Designing an antibody Fv against a Notoacmeibacter SH3 domain-containing protein

The target is an SH3 domain-containing protein from Notoacmeibacter sp., possibly just one domain of it. The site spans strands, loops and a helical stretch near the C-terminus, mixing hydrophobic and charged side chains.

Target sequence: MIRLAATGVLAAALSASLMPLARAGEDVTCLRVVHVAAGDALNLRLDPDADARVVDRMAPGRHGLIRKMDVCTPQGIKASRQWCRVSHMEGGRIRIGWVKRHFIAPVPCPAAARG

Starting heavy and light variable domains: VH: DVQLQESGPSLVKPSQTLSLTCSVTGDSITGQVWSWIRKFPGNRLEYMGYVYSSRYHFYNPSLKSRISITRDTSKNQYYLDLNSVTTEDTATYYCANLSDNYWGQGTLVTVSA VL: DIVLTQSPATLSVTPGNSVSLSCRASQSVGNNLHWYQQKSHESPRLLIKAVSERESGIPSRFSGSGSGTDFTLSINSVETEDFGMYFCQQMLSTNATFGGGTKLEIK

In silico complex, binder last:
């Protein structure tokens, strides 16, 4: 079924562990690059591994729209060591890949990006 | 070097499922975003959606649950399935990688009794 | 959904003259506005990305300007090869909507 899963609901009140049967797009999280020196960039990687192929680069303060696409993994370890799957939309392009959670922080999404 | 080629039927009857294949040569489809776009007879373009993987995809809300975009990495292909078609689905269908600006040639699909 | 309204629907021009094509968004898209050309029986061709950045291989007579909700594609000294359809597209939202198009035709 469908939902995950496991878990709770859609549109109801309640706990963070509740089922995601609400529409997935309602909880859009946008991100900015942090802890990266000016003049450098955060690599967006094909796999959650520091040696994985780089598929995009995101310069602090100058990157396009970054969205978190799923919970960061693995859960249960120090947050800064987790990897997060994100999309980066810039210049008519959309690229999807992984970044280390240490290098991203949540920001409000632009109103148009919520639709 | 990268080429996209649409294939599938040019004529589909109403209420049937329109199924198209995009064959990609010159690069692996893994790790990239692959889209479908269509052009109606009046020269209007519609973004239909994309696939990145079975878990990560997007479908235009105007198509609701009628659309599915999937891929097969072993064949280096991705697919469009559009259910319950009507004559309003008559269009030229394009596969595309918008990130690297690669487009197929387009294939005209006519929905008619 | 973000609606892009292009005007005029048809623009007739004598080669050598300059034209401007308008695209207006129903809400701000920042700089996430792109321009495509499409000739008969061809796939869309990206001309301008991010409002004003010309794609590689696109002649300098094409330029883009604007911000927010109002955008313009300018073609300086139109050539016979420029006739066809022009579409704006936004990619701020995941649903990457296109404008209705402007047909550029010979006068």

Numbering runs sequentially along each chain, and binder residues are labelled heavy or light. All structures here are modelled, and every verdict on binding is a prediction drawn from them, not a measurement.

At the start, heavy Val33 and Tyr50 rest against target Ile94 and Ile96, while heavy Tyr56 hydrogen-bonds to target Asp70 and Arg85. The light chain reaches target Arg67, Gly91, Gly92 and Ala112. Each variant is built on the incumbent, the best design so far, and compared with it.

1. In which direction does heavy p.Ser99Tyr shift affinity? Sharply downward, by prediction. Heavy Ser99, in CDR-H3, lies against target Arg93 and Arg95 and hydrogen-bonds to the backbone of target Ile94. With tyrosine, no reliable binding arrangement emerges. The ring probably cannot fit where a small hydroxyl approaches the target backbone so closely.

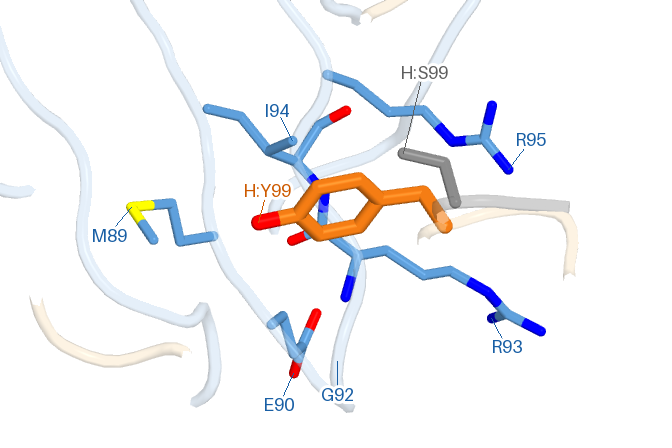
Heavy p.Ser99Tyr is overlaid on the earlier pose near target Arg93, Ile94 and Arg95, with the old side chain gray, the new one orange and target residues blue. Each close-up shows one of several predicted models, with close polar atoms joined by dashes; the text counts only contacts that most of the models share.

2. What do heavy p.Thr30Ile, p.His57Tyr and p.Leu98Phe do to affinity? They raise predicted affinity, and all three enter the incumbent. Heavy Leu98 only grazes target Gly92, whereas phenylalanine lies against target Ile94 and the two backbones share a hydrogen bond. Heavy Ser99 gains a backbone hydrogen bond to target Arg95 but loses its packing against target Arg93. Heavy positions 30 and 57 make no lasting contact before or after, so the phenylalanine is a plausible contributor, though its effect is not isolated.

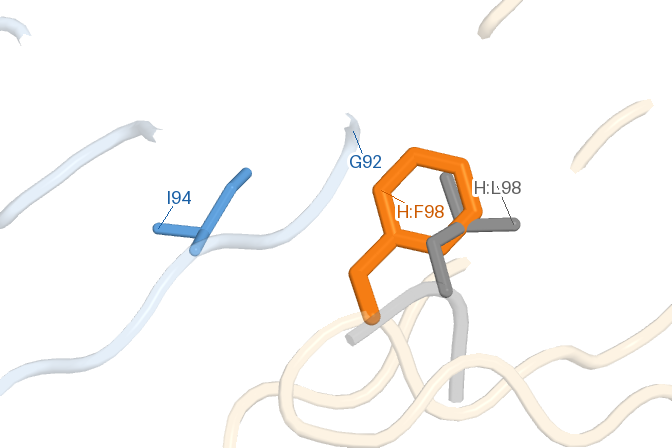
Heavy p.Leu98Phe appears with target Gly92 and Ile94.

3. Does heavy p.Tyr52Gln, with light p.Gln27Ile and p.Lys49Thr, give the target a stronger partner? No, a far weaker one is predicted. In the incumbent, heavy Tyr52 touches target Ile96, light Gln27 touches target Ala112, and light Lys49 meets target Gly91, close to the likewise positive Arg93. The variant cannot be placed with confidence. Lost packing may outweigh any relief of charge repulsion, but the three effects cannot be separated.

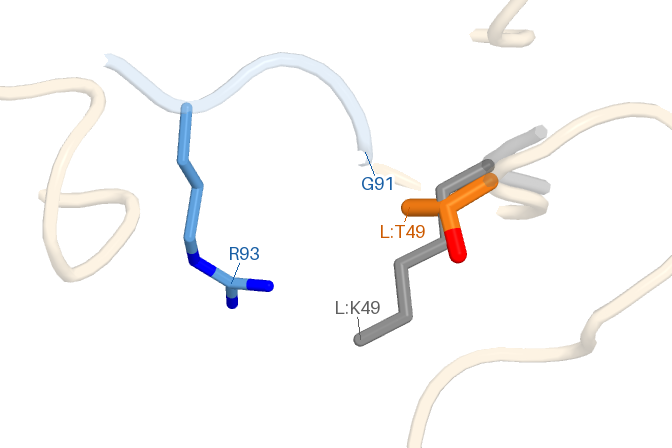
Light p.Lys49Thr is overlaid on the earlier pose beside target Gly91 and Arg93.

4. Which way does binding move with heavy p.Tyr50Leu, p.Tyr56Leu and p.Ser99Lys? Steeply downward in the model, which finds no dependable complex. Heavy Tyr50 normally covers target Ile94 and Ile96, and heavy Tyr56 makes hydrogen bonds to target Asp70 and Arg85 that a leucine side chain cannot. Replacing heavy Ser99 also brings a long, positive side chain near target Arg95. Any of these changes could be responsible.

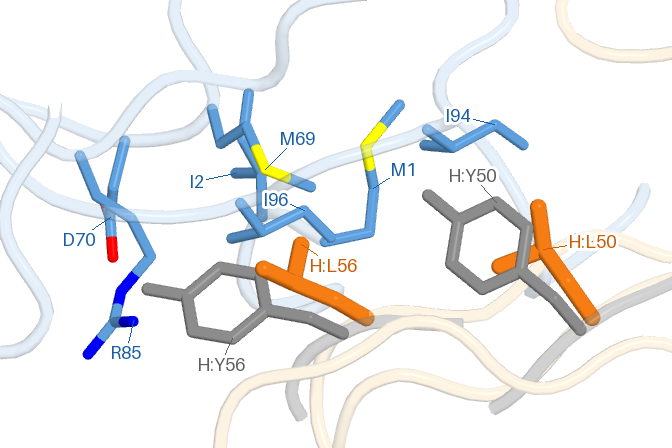
Heavy p.Tyr50Leu and p.Tyr56Leu are overlaid on the earlier pose near target Asp70, Arg85, Ile94 and Ile96.

5. After light p.Thr94Glu, does binding go down? Yes, predicted binding falls a long way. Light Thr94, in CDR-L3, rests on target Met89, and the glutamate variant has no trustworthy pose. Although target Arg67 is nearby, pressing a charge against methionine may cost more than a salt bridge could repay.

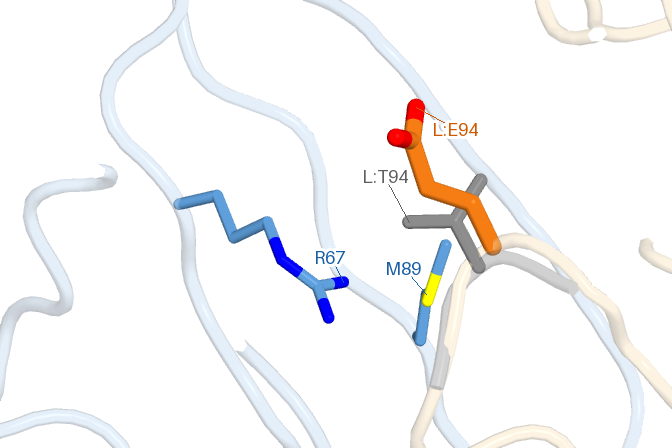
Light p.Thr94Glu is overlaid on the earlier pose beside target Arg67 and Met89.

6. If the incumbent acquires heavy p.Asn101Ala, where does binding move? Upward, by prediction, and the mutation is kept. Heavy Asn101 brushes target Gly92 and Arg93, while alanine brushes only the arginine. No new contact explains the gain, though a smaller side chain may let CDR-H3 settle more easily.

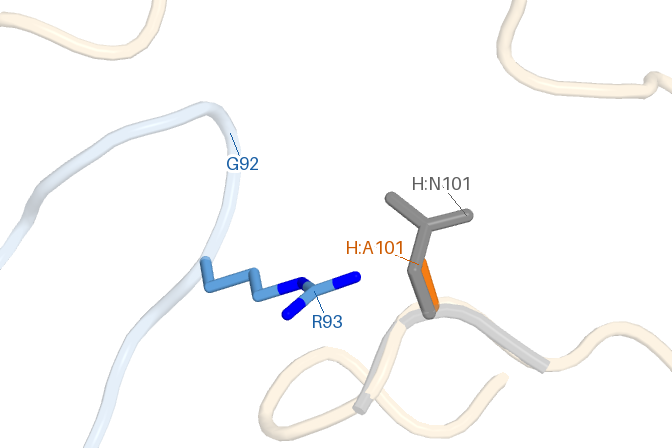
Heavy p.Asn101Ala appears with target Gly92 and Arg93.

7. In which direction does heavy p.Ser99Trp shift affinity? Far downward, as computed. Serine hydrogen-bonds to the backbone of target Ile94 and, through its own backbone, to target Arg95. Tryptophan leaves no convincing bound structure. As with tyrosine, the likely problem is too much bulk in a tight space.

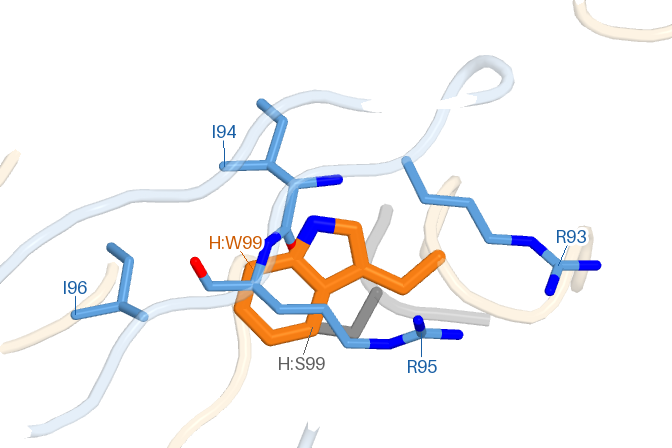
Heavy p.Ser99Trp is overlaid on the earlier pose along target Arg93 to Ile96.

8. What do heavy p.Tyr52Leu and p.Arg55Gln, with light p.Ser93Gln, do to affinity? They greatly lower predicted affinity, leaving the pose uncertain. The heavy mutations remove a ring from target Ile96 and the charge that pairs with target Asp70. Light Ser93 only skims target Arg67, Met89, Ala112 and Ala113, but glutamine could crowd them. The blame cannot be assigned to one mutation.

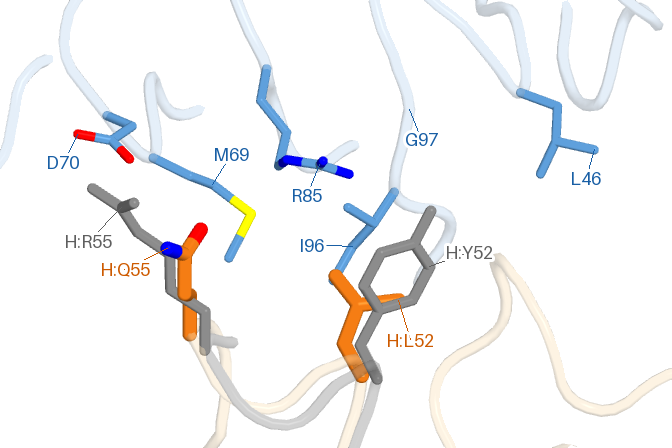
Heavy p.Tyr52Leu and p.Arg55Gln are overlaid on the earlier pose near target Asp70, Arg85 and Ile96.

9. Does heavy p.Gly31Lys give the target a stronger partner? No, the modelled partner is much weaker. Glycine, in CDR-H1, scarcely reaches target Leu46 and Ile96, whereas lysine lies against target Leu46 and forms a salt bridge with target Asp47. Elsewhere, light Met91 gains contact with target Met89, light Thr94 trades that methionine for target Arg67, and light Leu92 loses its contacts with target Arg67 and Ala113. This rearrangement, or the loss of glycine's flexibility, may outweigh the new salt bridge.

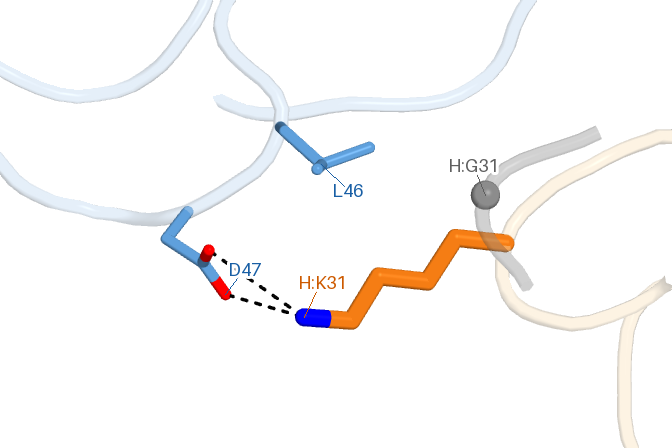
Heavy p.Gly31Lys appears with target Leu46 and Asp47.

10. Which way does binding move with heavy p.Tyr52His? Sharply downward, by prediction. Histidine still touches target Ile96, but the pose shifts. Heavy Tyr56 loses its packing against target Asp70, light Ile2 leaves target Ala112, and light Thr94 leaves target Met89. The smaller, more polar ring seems a poorer match for isoleucine.

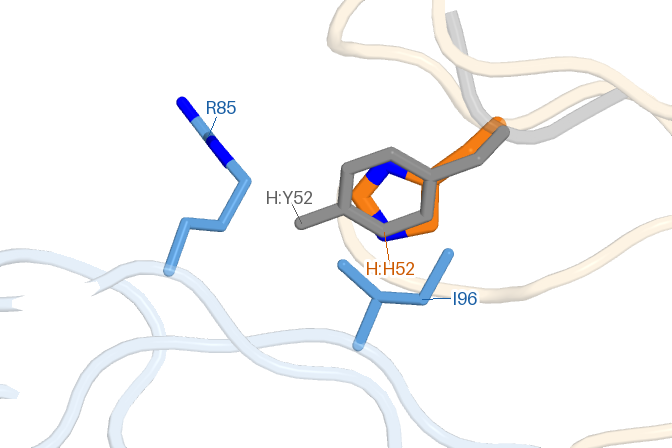
Heavy p.Tyr52His appears near target Arg85 and Ile96, with the old binder overlaid on the new pose.

11. After light p.Met91Trp, does binding go down? Yes, computed binding weakens. Tryptophan keeps methionine's contacts with target Gly92 and Ile94 and adds target Met89. Despite some gains elsewhere, backbone hydrogen bonds disappear between heavy Phe98 and target Ile94, and between light Leu92 and target Arg67. The large ring may nudge its neighbours out of place.

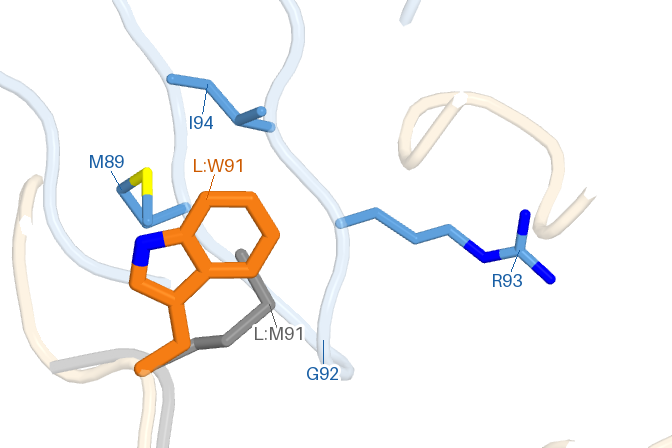
Light p.Met91Trp appears with target Met89, Gly92 and Ile94.

12. If the incumbent acquires heavy p.Ile30Phe and p.Tyr52Leu plus light p.Lys49Ile, where does binding move? Far downward in the model, with no well-defined complex. Heavy Ile30 has no stable contact to lose, but heavy Tyr52 meets target Ile96, and light Lys49 meets target Gly91 beside Arg93. Losing the tyrosine is a reasonable suspect, although the other mutations may contribute.

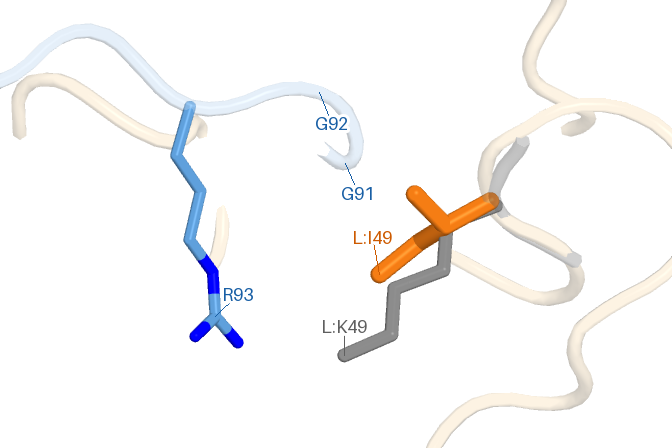
Light p.Lys49Ile is overlaid on the earlier pose beside target Gly91, Gly92 and Arg93.

13. In which direction does heavy p.Ala101Ile shift affinity? Steeply downward, by prediction. Alanine only grazes target Arg93, yet the isoleucine variant cannot be reliably positioned. Since alanine outperforms both polar asparagine and hydrophobic isoleucine, small size probably matters here.

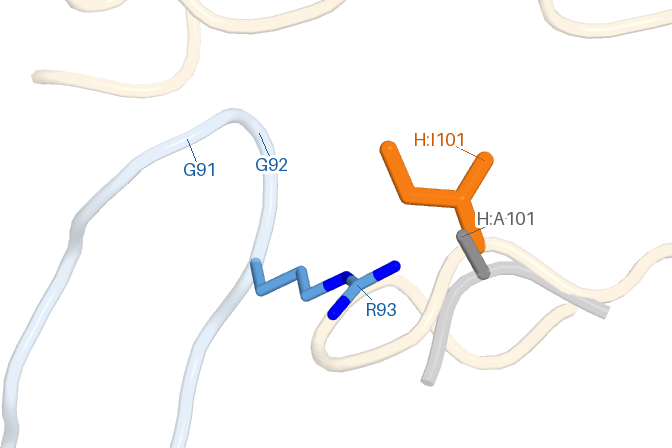
Heavy p.Ala101Ile is overlaid on the earlier pose near target Gly91, Gly92 and Arg93.

14. What does heavy p.Asp100Glu do to affinity? It raises computed affinity and joins the incumbent. Both acids form a salt bridge with target Arg95, so the contacts alone do not explain the difference. Glutamate's extra methylene may let the charges meet with less strain.

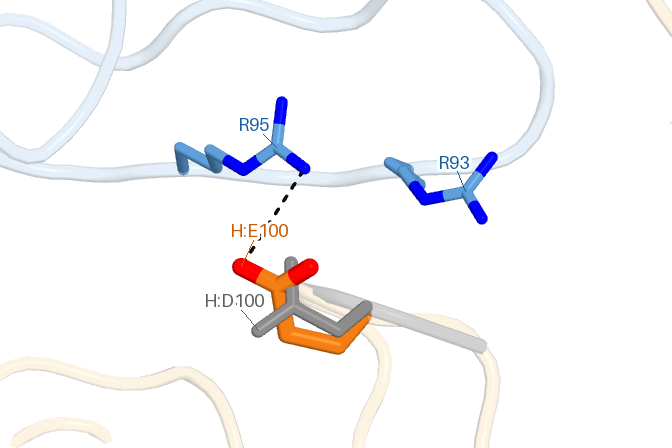
Heavy p.Asp100Glu appears with target Arg93 and Arg95.

15. Does heavy p.Tyr52His, now alongside heavy Glu100, give the target a stronger partner? No, a much weaker one is again predicted. Both rings touch target Ile96, and this time no lost contact accounts for the drop. The repeated result suggests that tyrosine's larger, more hydrophobic face suits this spot.

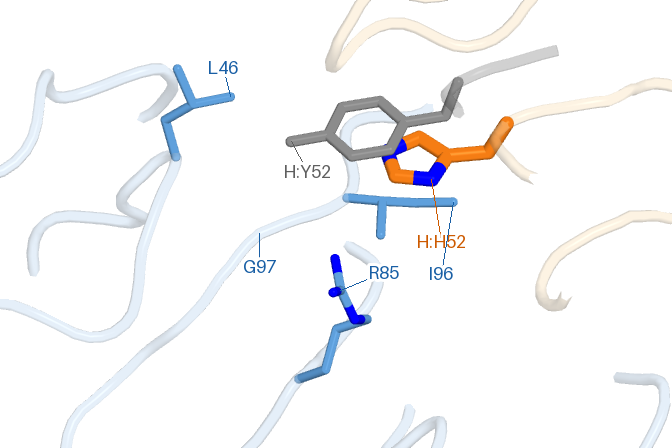
Heavy p.Tyr52His appears with target Leu46, Arg85 and Ile96.

16. Which way does binding move with light p.Met91Phe? Far downward, as modelled. Methionine nestles against target Gly92 and Ile94, whereas phenylalanine meets target Pro108 in a different pose. Together with the tryptophan result, this suggests that a flexible side chain fits here better than a rigid ring.

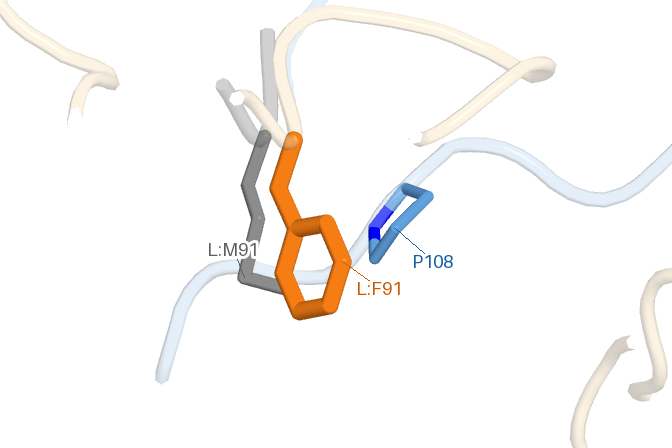
Light p.Met91Phe appears near target Pro108, with the old binder overlaid on the new pose.

The best design is variant 14, carrying heavy p.Thr30Ile, p.His57Tyr, p.Leu98Phe, p.Asp100Glu and p.Asn101Ala with an unchanged light chain. It is predicted to bind far better than the start, and its interface is modelled with confidence.

Final sequences: VH: DVQLQESGPSLVKPSQTLSLTCSVTGDSIIGQVWSWIRKFPGNRLEYMGYVYSSRYYFYNPSLKSRISITRDTSKNQYYLDLNSVTTEDTATYYCANFSEAYWGQGTLVTVSA VL: DIVLTQSPATLSVTPGNSVSLSCRASQSVGNNLHWYQQKSHESPRLLIKAVSERESGIPSRFSGSGSGTDFTLSINSVETEDFGMYFCQQMLSTNATFGGGTKLEIK

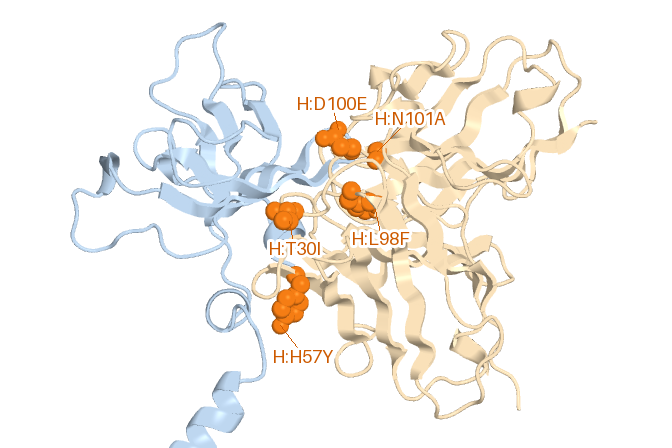
The whole final complex shows the target in pale blue, the binder in pale orange and side chains that differ from the start as orange spheres.

The predictions favor a binder that grips target Arg93 to Ile96 through backbone hydrogen bonds, hydrophobic packing and acidic partners for the arginines. In CDR-H3, that means a small serine at heavy 99, glutamate at heavy 100 facing target Arg95, and alanine at heavy 101. Heavy Phe98 fits against target Ile94, though its benefit is seen only in combination. Heavy Val33, Tyr50 and Tyr52 cover the target isoleucines, while heavy Tyr56 hydrogen-bonds to target Asp70 and Arg85.

On the light chain, the predictions favor flexible Met91 and small, uncharged Thr94. Light His34, Glu55 and Leu92 contact target Gly92, Arg93 and Arg67 respectively, though no variant tests them. The changes to avoid, on this evidence, are added bulk at heavy 99 or 101, lysine at heavy 31, loss of tyrosine at heavy 52, aromatic rings at light 91 and glutamate at light 94.